The binder covers an exposed β-strand of a bacterial acyl-CoA thioester hydrolase, together with the helix beside it. It is a 93-residue minibinder whose first strand pairs with the target's strand while its second helix lies alongside. Every structure and binding outcome described here is a computed prediction, and none has been measured.

The target's sequence: MTTDTTKDWTLEQFPARAYDKLRFADTDRQGHVNNAVFSTLIETGRVELIYDPQAPLASPGTSFVIASLNLQLRAEIHWPGIVDIGTAVTRVGNSSMQLYQGLFQNGVCCATAETVIVCVDDSTQKSTPLPDSARHTLAQYQTAEKKV

The starting binder's sequence: GELRLIYRRAVDDAGVTTFTVAVGPLDVPEEEVPYEEVVVEIGSDDELLERVRDAIREAIREKRPLRATRRVAPAADAQRVGRRLLDAFFGRV

This is the structural model for those sequences.
């Protein structure tokens, strides 16, 4: 079941924040940012939360895999400028987390992403519980579920 | 804007992993999108995976509904295939 997203989040609703400066190489011939770059910008926000070297989420011998990702492209992004990236944790399961992210330029939400990530044991590739330290970190970025 | 890009990974009871990558219009409910279906039957042939990647990128550019599906057994190969698909469209973890 998908959550109704007709109520758009603002950047300020996201507990975690990142940004990227756009490169001219990111643009197409019409000056719009290529669709593939939306995914790269979403990745920046995701990995800055997950791979913070001062608060690593994965235990040694485990890694994260994406189980699903739903990316919605809502408006064009324009060079030049900065894209702000909001990331929130919307659910923490036994071995998984669900993230919601938004890309913002000049206050306009240009894209959203819903991502499910599973922690796996490197040797078996089976899901493995998130460590308690990861749960503590994820809780700092957790929001209430979105209202309908 | 108006596109939805989807990646899904599901493992069945027999240990077969199914990957789905889809592109479609955002303003149509996903279950109603008239996807062109492409089944990828490449075991260890990475070149055919690259051809599917190119087809999906073209569908994104042309805003044509496309859904590509690949089944992988054994599980060890599934991690490699998933990383390749994600690298192509969605970024890594």
């Amino acid at each position: 079941m998908t959550t109704d997203t007709t109520k758009d989040w603002t950047l300020e609703q996201f507990p975690a924040r990142a940004y990227d400066k756009l490169r001219f190489a990111d643009t197409d011939r019409q000056g719009h940012v290529n669709n593939a770059v939306f995914s790269t910008l979403i990745e920046t926000g995701r990995v800055e939360l997950i791979y913070d070297p001062q608060a690593p989420l994965a235990s040694p011998g485990t890694s994260f895999v994406i189980a699903s990702l739903n990316l919605q492209l809502r408006a064009e992004i324009h060079w030049p400028g900065i894209v702000d990236i909001g990331t929130a944790v919307t659910r923490v399961g036994n071995s998984s987390m669900q993230l919601y992210q938004g890309l913002f330029q000049n206050g306009v939400c240009c894209a959203t992403a819903e991502t499910v990530i599973v922690c796996v044991d490197d040797s078996t590739q089976k899901s493995t519980p998130l460590p308690d330290s990861a749960r503590h970190t994820l809780a700092q970025y957790q929001t209430a579920e979105k209202k309908v | 804007g108006e596109l939805r890009l989807i990646y899904r990974r599901a493992v069945d009871d027999a240990g077969v992993t199914t990957f789905t990558v889809a592109v479609g219009p955002l303003d149509v409910p996903e279950e109603e999108v008239p996807y062109e279906e492409v089944v990828v039957e490449i075991g260890s042939d990475d070149e055919l995976l690259e051809r599917v990647r190119d087809a999906i990128r073209e569908a994104i550019r042309e805003k044509r509904p496309l859904r590509a599906t690949r089944r992988v057994a054994p599980a060890a190969d599934a991690q490699r295939v998933g990383r390749r698909l994600l690298d192509a469209f969605f970024g890594r973890v």

Binder residues Leu3, Leu5, Tyr7 and Arg9 make backbone hydrogen bonds with target residues Leu73, Leu71, Leu69 and Ala67, respectively. Every replacement is in the binder. Each mutant is made from, and compared with, the best design so far, called the reference.

Binder Arg4 rests against target Asn70, and binder Tyr7 against target Ile66 and Ser68. Is predicted binding preserved, improved or reduced following R4I and Y7L? Reduced. Ile4 reaches target Asn70 and Gln72. Leu7 keeps the strand pairing but loses the ring's contacts, and binder Leu86 also leaves target Ile66. Poorer cover of that hydrophobic side chain may be the cost, though the two replacements are not separated.

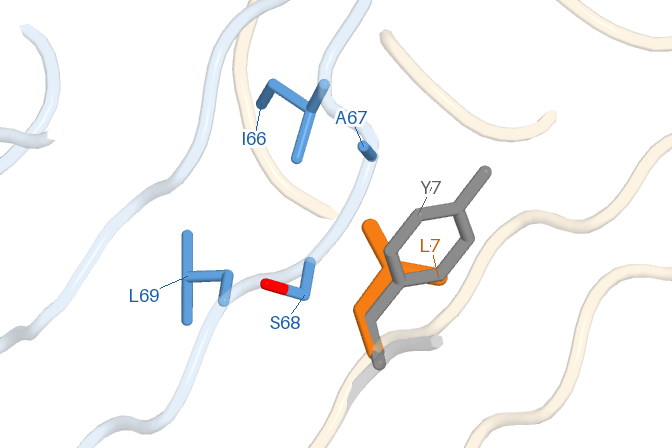
Y7L beside target Ile66, Ala67, Ser68 and Leu69, with the old side chain gray, the new one orange and target residues blue. Here and below, any dashes link polar atoms that lie close in one sampled model; the text goes by what most predictions agree on, which may be fewer bonds.

Binder Ile6 only grazes target Leu69 and Asn70, while binder Leu26 leans on target Gln72. Do I6F and L26T make a better binder in the model? No, a worse one. Phe6 settles against target Asn70 and Thr26 still meets Gln72, so the contacts offer no clear explanation.

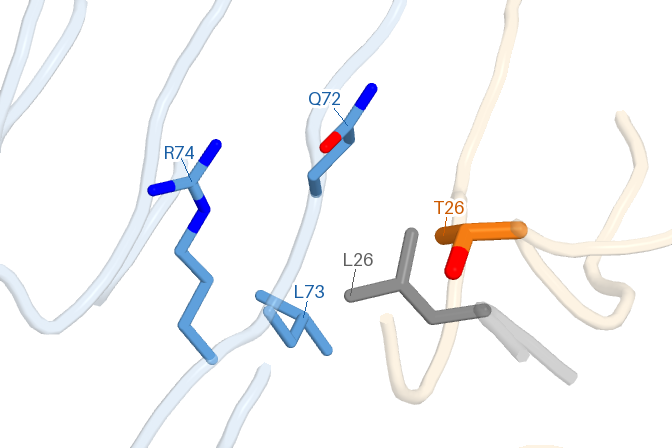
L26T near target Gln72, Leu73 and Arg74.

Binder Ile60 touches target Asn35, and the backbone of binder Arg92 hydrogen-bonds to target Glu43 and Arg46. Are I60V and R92I expected to enhance or reduce affinity? Neither, so the reference stays. Val60 has no steady contact, Ile92 merely brushes target Asn35, and binder Arg4 leaves target Asn70. These lost contacts apparently contribute little.

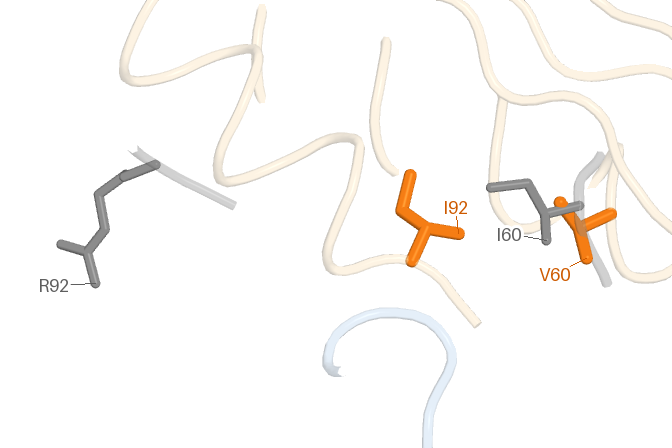
R92I and I60V, with the old binder laid onto the new pose and no target residue close enough to draw.

Binder Tyr7 lies on target Ile66 and Ser68, and binder Leu26 on target Gln72. What happens to predicted binding following Y7F and L26A? It is preserved, and the reference is unchanged. Phe7 keeps the strand pairing and the contact with target Ile66, while Ala26 has no steady partner. This suggests that the ring at position 7 matters more than its hydroxyl, and that Leu26 is dispensable here.

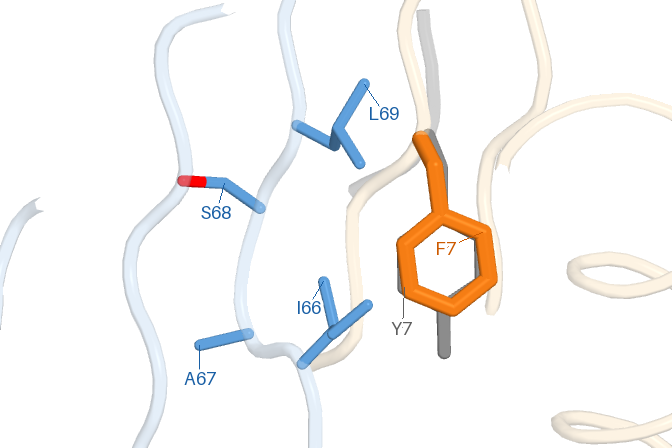
Y7F beside target Ile66, Ala67, Ser68 and Leu69.

Binder Glu2, just ahead of the first strand, makes only glancing contact with target Leu73 and Arg74. Does E2Q improve the binder's predicted grip? Yes, it does, and this mutant becomes the reference. Gln2 lies against target Arg74 and hydrogen-bonds to its backbone. An amide can donate a hydrogen bond where a carboxylate cannot, which may help fasten this end of the paired strands.

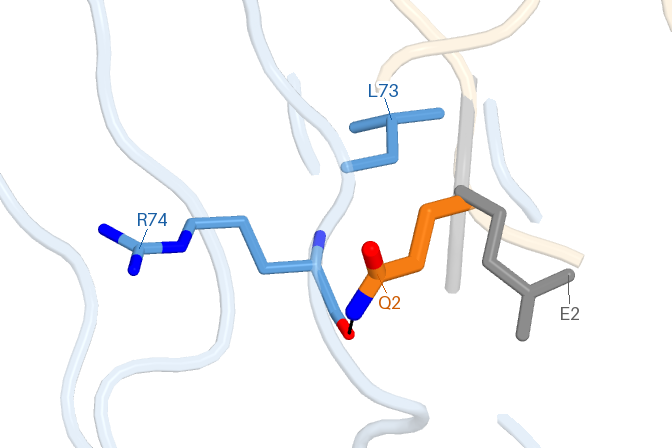
E2Q next to target Leu73 and Arg74.

Binder Leu3 pairs through its backbone with target Leu73. Is L3R expected to be affinity-enhancing or affinity-reducing? Expected to be reducing. Arg3 keeps the pairing, lies along target Leu73 and hydrogen-bonds to target Asn35. However, binder Phe89, Phe90 and Arg92 lose backbone hydrogen bonds to the target's helix, even as Phe90 gains other contacts. The long, charged side chain may unsettle the neighbouring part of the interface.

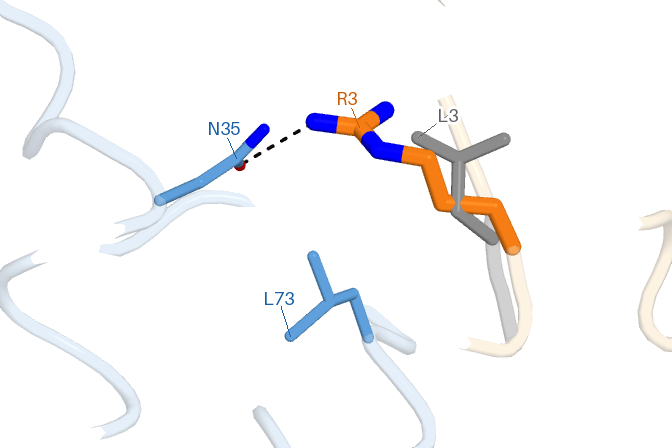
L3R with target Asn35 and Leu73.

Binder Arg4 touches target Asn70, and binder Leu5 nestles against target Leu71 and Leu73. Is modelled binding preserved, improved or reduced following R4K and L5F? Greatly reduced. Lys4 only skims the target, and Phe5 keeps its backbone pairing and its contact with Leu73 but no longer packs against Leu71. A rigid ring may fit this spot poorly, although Lys4 could share the blame.

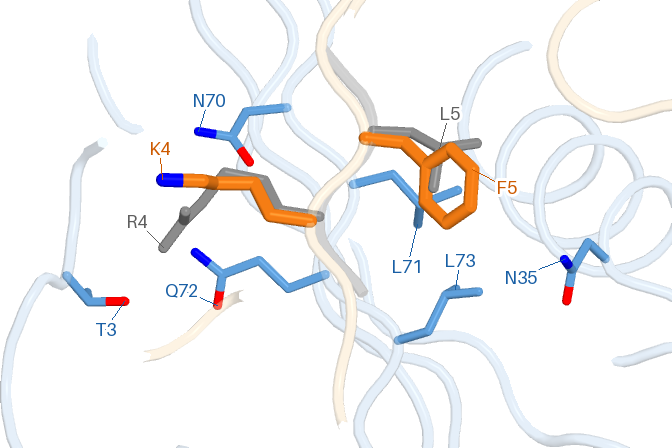
L5F and R4K near target Asn35, Asn70, Leu71, Gln72 and Leu73.

Binder Ala68, in the fourth strand, and Ala75, in a loop, have no steady contact with the target. Do A68V and A75R make a better predicted binder? Yes, and both are carried into the new reference. Neither new side chain holds the target, but binder Leu3 now meets target Leu73, and binder Leu26 meets target Arg74. Binder Phe89 takes over from Phe90 at target Leu69, while a few other contacts lapse. The benefit is presumably indirect. Valine suits β-strands and might steady the fold, but neither replacement can be credited alone.

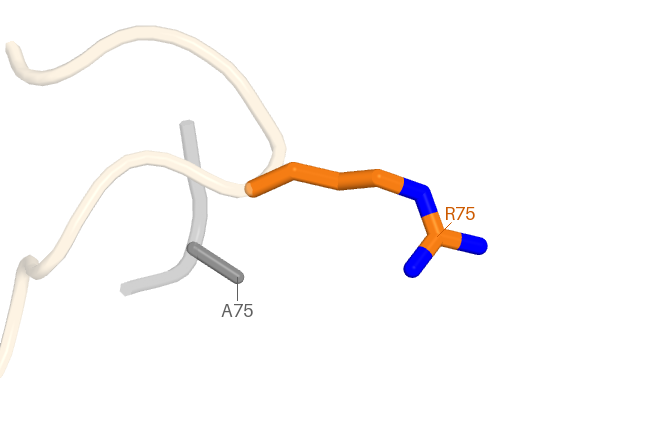
A75R, with the old binder laid onto the new pose and no target residue close enough to draw.

Binder Ser44 sits in a loop with no steady target contact. Should S44P be expected to raise or lower affinity? To lower it. Pro44 is also clear of the target, yet binder Leu3 loses its packing against target Leu73, and contacts around binder Phe89 and Phe90 rearrange. Proline restricts the backbone and may alter the fold, though the contacts do not establish a cause.

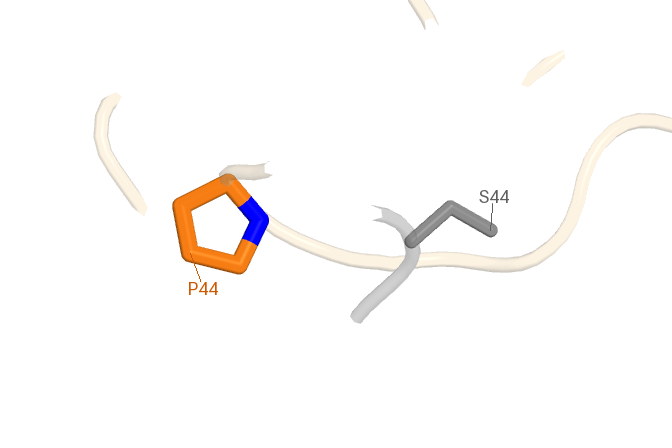
S44P, with the old binder laid onto the new pose and no target residue close enough to draw.

Neither Ala55, in the binder's first helix, nor binder Val68 steadily touches the target. How does predicted binding respond to A55Q and V68A? It is reduced. Both positions stay off the interface, but the recently gained contacts of binder Leu3 with target Leu73 and binder Leu26 with target Arg74 disappear. That fits a supporting role for Val68 without proving it, since Gln55 arrives at the same time.

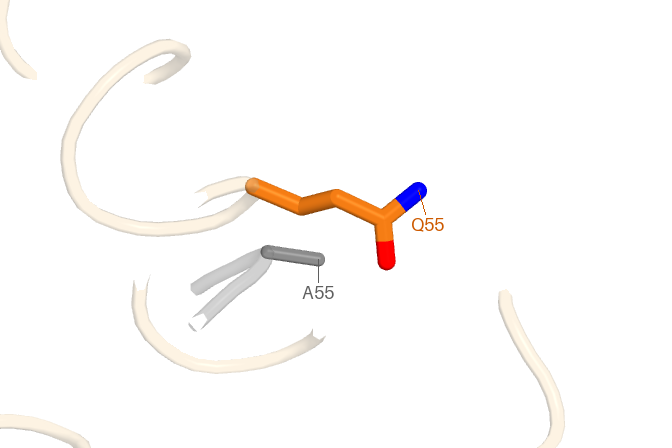
A55Q, with no target residue close enough to draw.

Binder Leu5 rests on target Leu71, and binder Tyr7 on target Ile66. Do L5I and Y7E yield a better binder in the prediction? No, a far worse one. Ile5 retains its contacts, but Glu7 keeps only the backbone pairing. The binder shifts, and its Leu86 and Phe89 come away from target Ile66 and Leu69. A carboxylate is probably a poor substitute for a ring on this hydrophobic patch, though Ile5 may contribute.

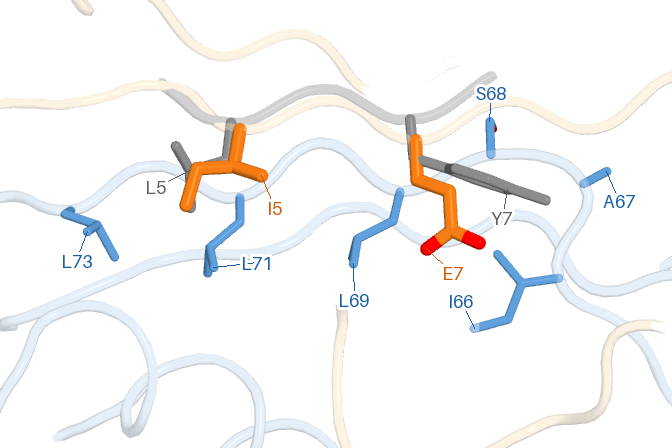
L5I and Y7E along target Ile66, Ala67, Ser68, Leu69, Leu71 and Leu73.

Binder Leu3 lies against target Leu73, while binder Gln79 just brushes target Val65 and Gln125. Are L3R and Q79R together expected to enhance or reduce affinity? Expected to reduce it. Arg3 again hydrogen-bonds to target Asn35, and Arg79 meets target Val65 and forms a salt bridge with target Asp122. Binder Leu26, Ile60 and Phe89 each lose a contact. The new salt bridge apparently cannot offset a replacement that was already unfavorable alone.

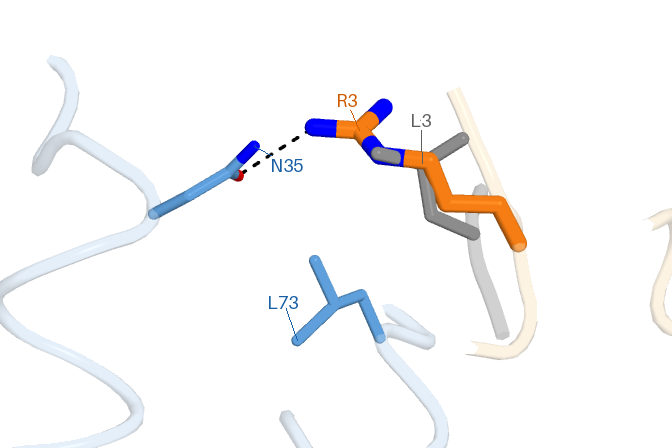
L3R beside target Asn35 and Leu73.

Binder Lys63 lies in a loop without a steady partner on the target. Is computed binding preserved, improved or reduced following K63H? Preserved, and the reference stays. His63 only grazes target Asn35, probably too lightly to matter.

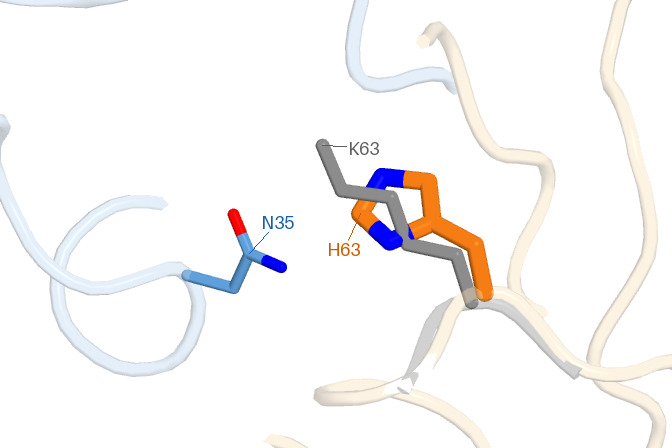
K63H near target Asn35.

Binder Leu3 contacts target Leu73, and binder Leu86, in the second helix, contacts target Ile66. Do L3V and L86F make this a better binder, as modelled? No, a worse one. Val3 keeps its contacts and Phe86 reaches both target Ile66 and Leu69. Binder Phe89, however, loses Leu69 and its hydrogen bond to target Ser39. The larger ring may crowd its neighbour, but the shorter Val3 could also be responsible.

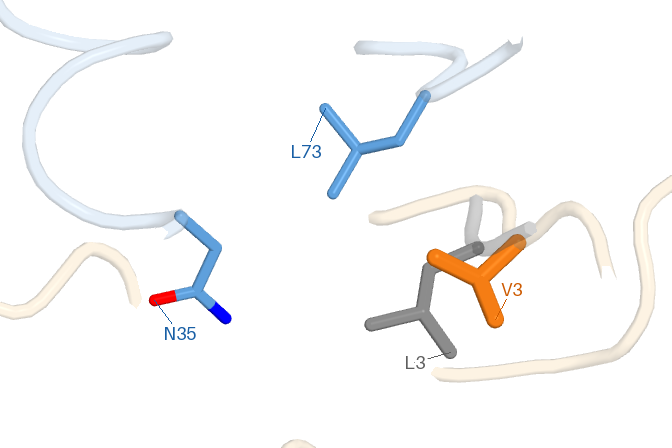
L3V with target Asn35 and Leu73.

Binder Arg9 pairs with target Ala67 and also lies against it. Is R9S expected to strengthen or weaken binding? Neither, so it is not carried forward. Ser9 keeps only the backbone pairing, and the binder shifts, trading contacts around its Phe89 and Phe90. The backbone seems to do the useful work at this position.

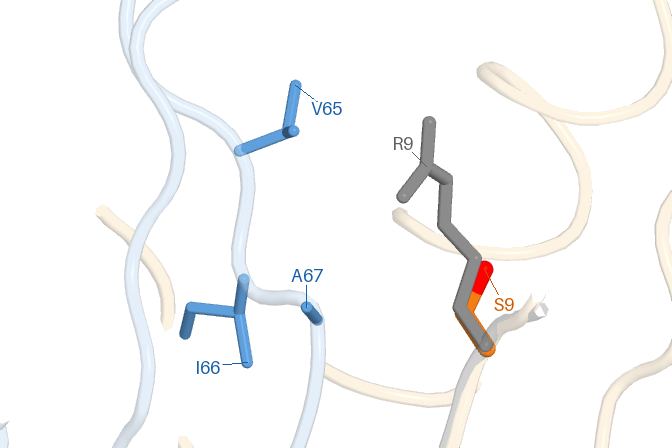
R9S beside target Val65, Ile66 and Ala67.

Binder Leu86 presses against target Ile66. Does predicted binding hold, rise or fall following L86A? It falls. Ala86 still touches target Ile66, but the binder shifts and, among other changes, its Phe89 and Phe90 lose contact with target Leu69 and Ser39, respectively. Leucine's bulk probably helps seat the helix, which a methyl group does less well.

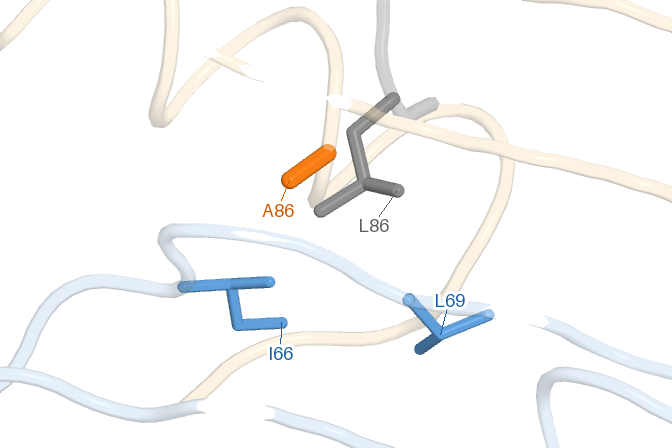
L86A near target Ile66 and Leu69.

Binder Arg4 now only skims target Asn70, Leu71 and Gln72, while binder Leu5 rests on target Leu71. Do R4H and L5I give a better predicted binder? No, a worse one. His4 is just as loosely engaged, and Ile5 adds a contact with target Leu73, but binder Phe90 and Arg92 both lose hold of target Glu43. Isoleucine's branch near the backbone may change how the binder sits, though its effect is not separated from that of His4.

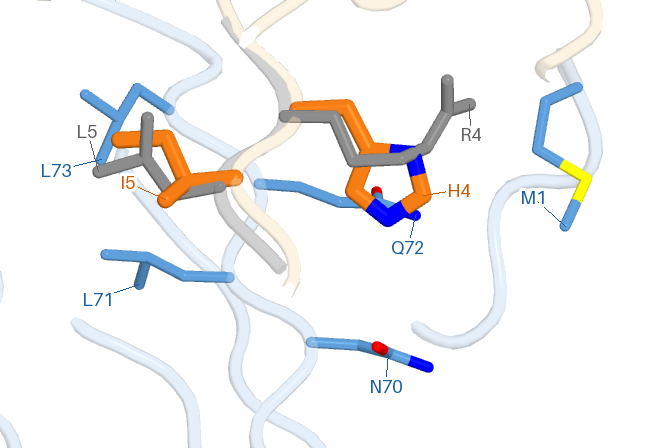
L5I and R4H along target Asn70, Leu71, Gln72 and Leu73.

The best design overall carries E2Q, A68V and A75R. It is predicted to bind far better than the starting binder, and its interface is modelled with confidence.

Its sequence: GQLRLIYRRAVDDAGVTTFTVAVGPLDVPEEEVPYEEVVVEIGSDDELLERVRDAIREAIREKRPLRVTRRVAPRADAQRVGRRLLDAFFGRV

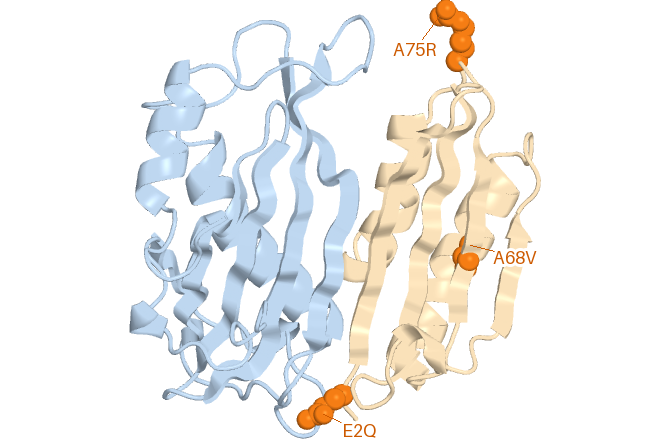
The whole final complex, with the target pale blue, the binder pale orange and the side chains that differ from the start as orange spheres.

For this target, the predictions favor a binder strand that pairs through positions 3, 5, 7 and 9 with target Ala67 to Leu73, preceded by a glutamine at position 2 that bonds to the backbone of target Arg74. They favor leucine at binder positions 3 and 5, against target Leu73 and Leu71, and an aromatic ring at 7, over target Ile66, although the alternatives at 5 and 7 were tried only in pairs. On the binder's second helix, leucine suits position 86, also against target Ile66. Binder Phe89 and Phe90 cover target Leu69 and the adjacent helix, but are never replaced. Away from the interface, binder Val68 and Arg75 are favored as a pair, while positions 9, 26, 60, 63 and 92 each tolerate at least one change.

The predictions argue against arginine at binder position 3, proline at 44 and alanine at 86, and, less directly, against glutamate at 7 and phenylalanine or isoleucine at 5. They also discourage adding a hydrogen bond or salt bridge at the expense of the fit across the rest of the interface.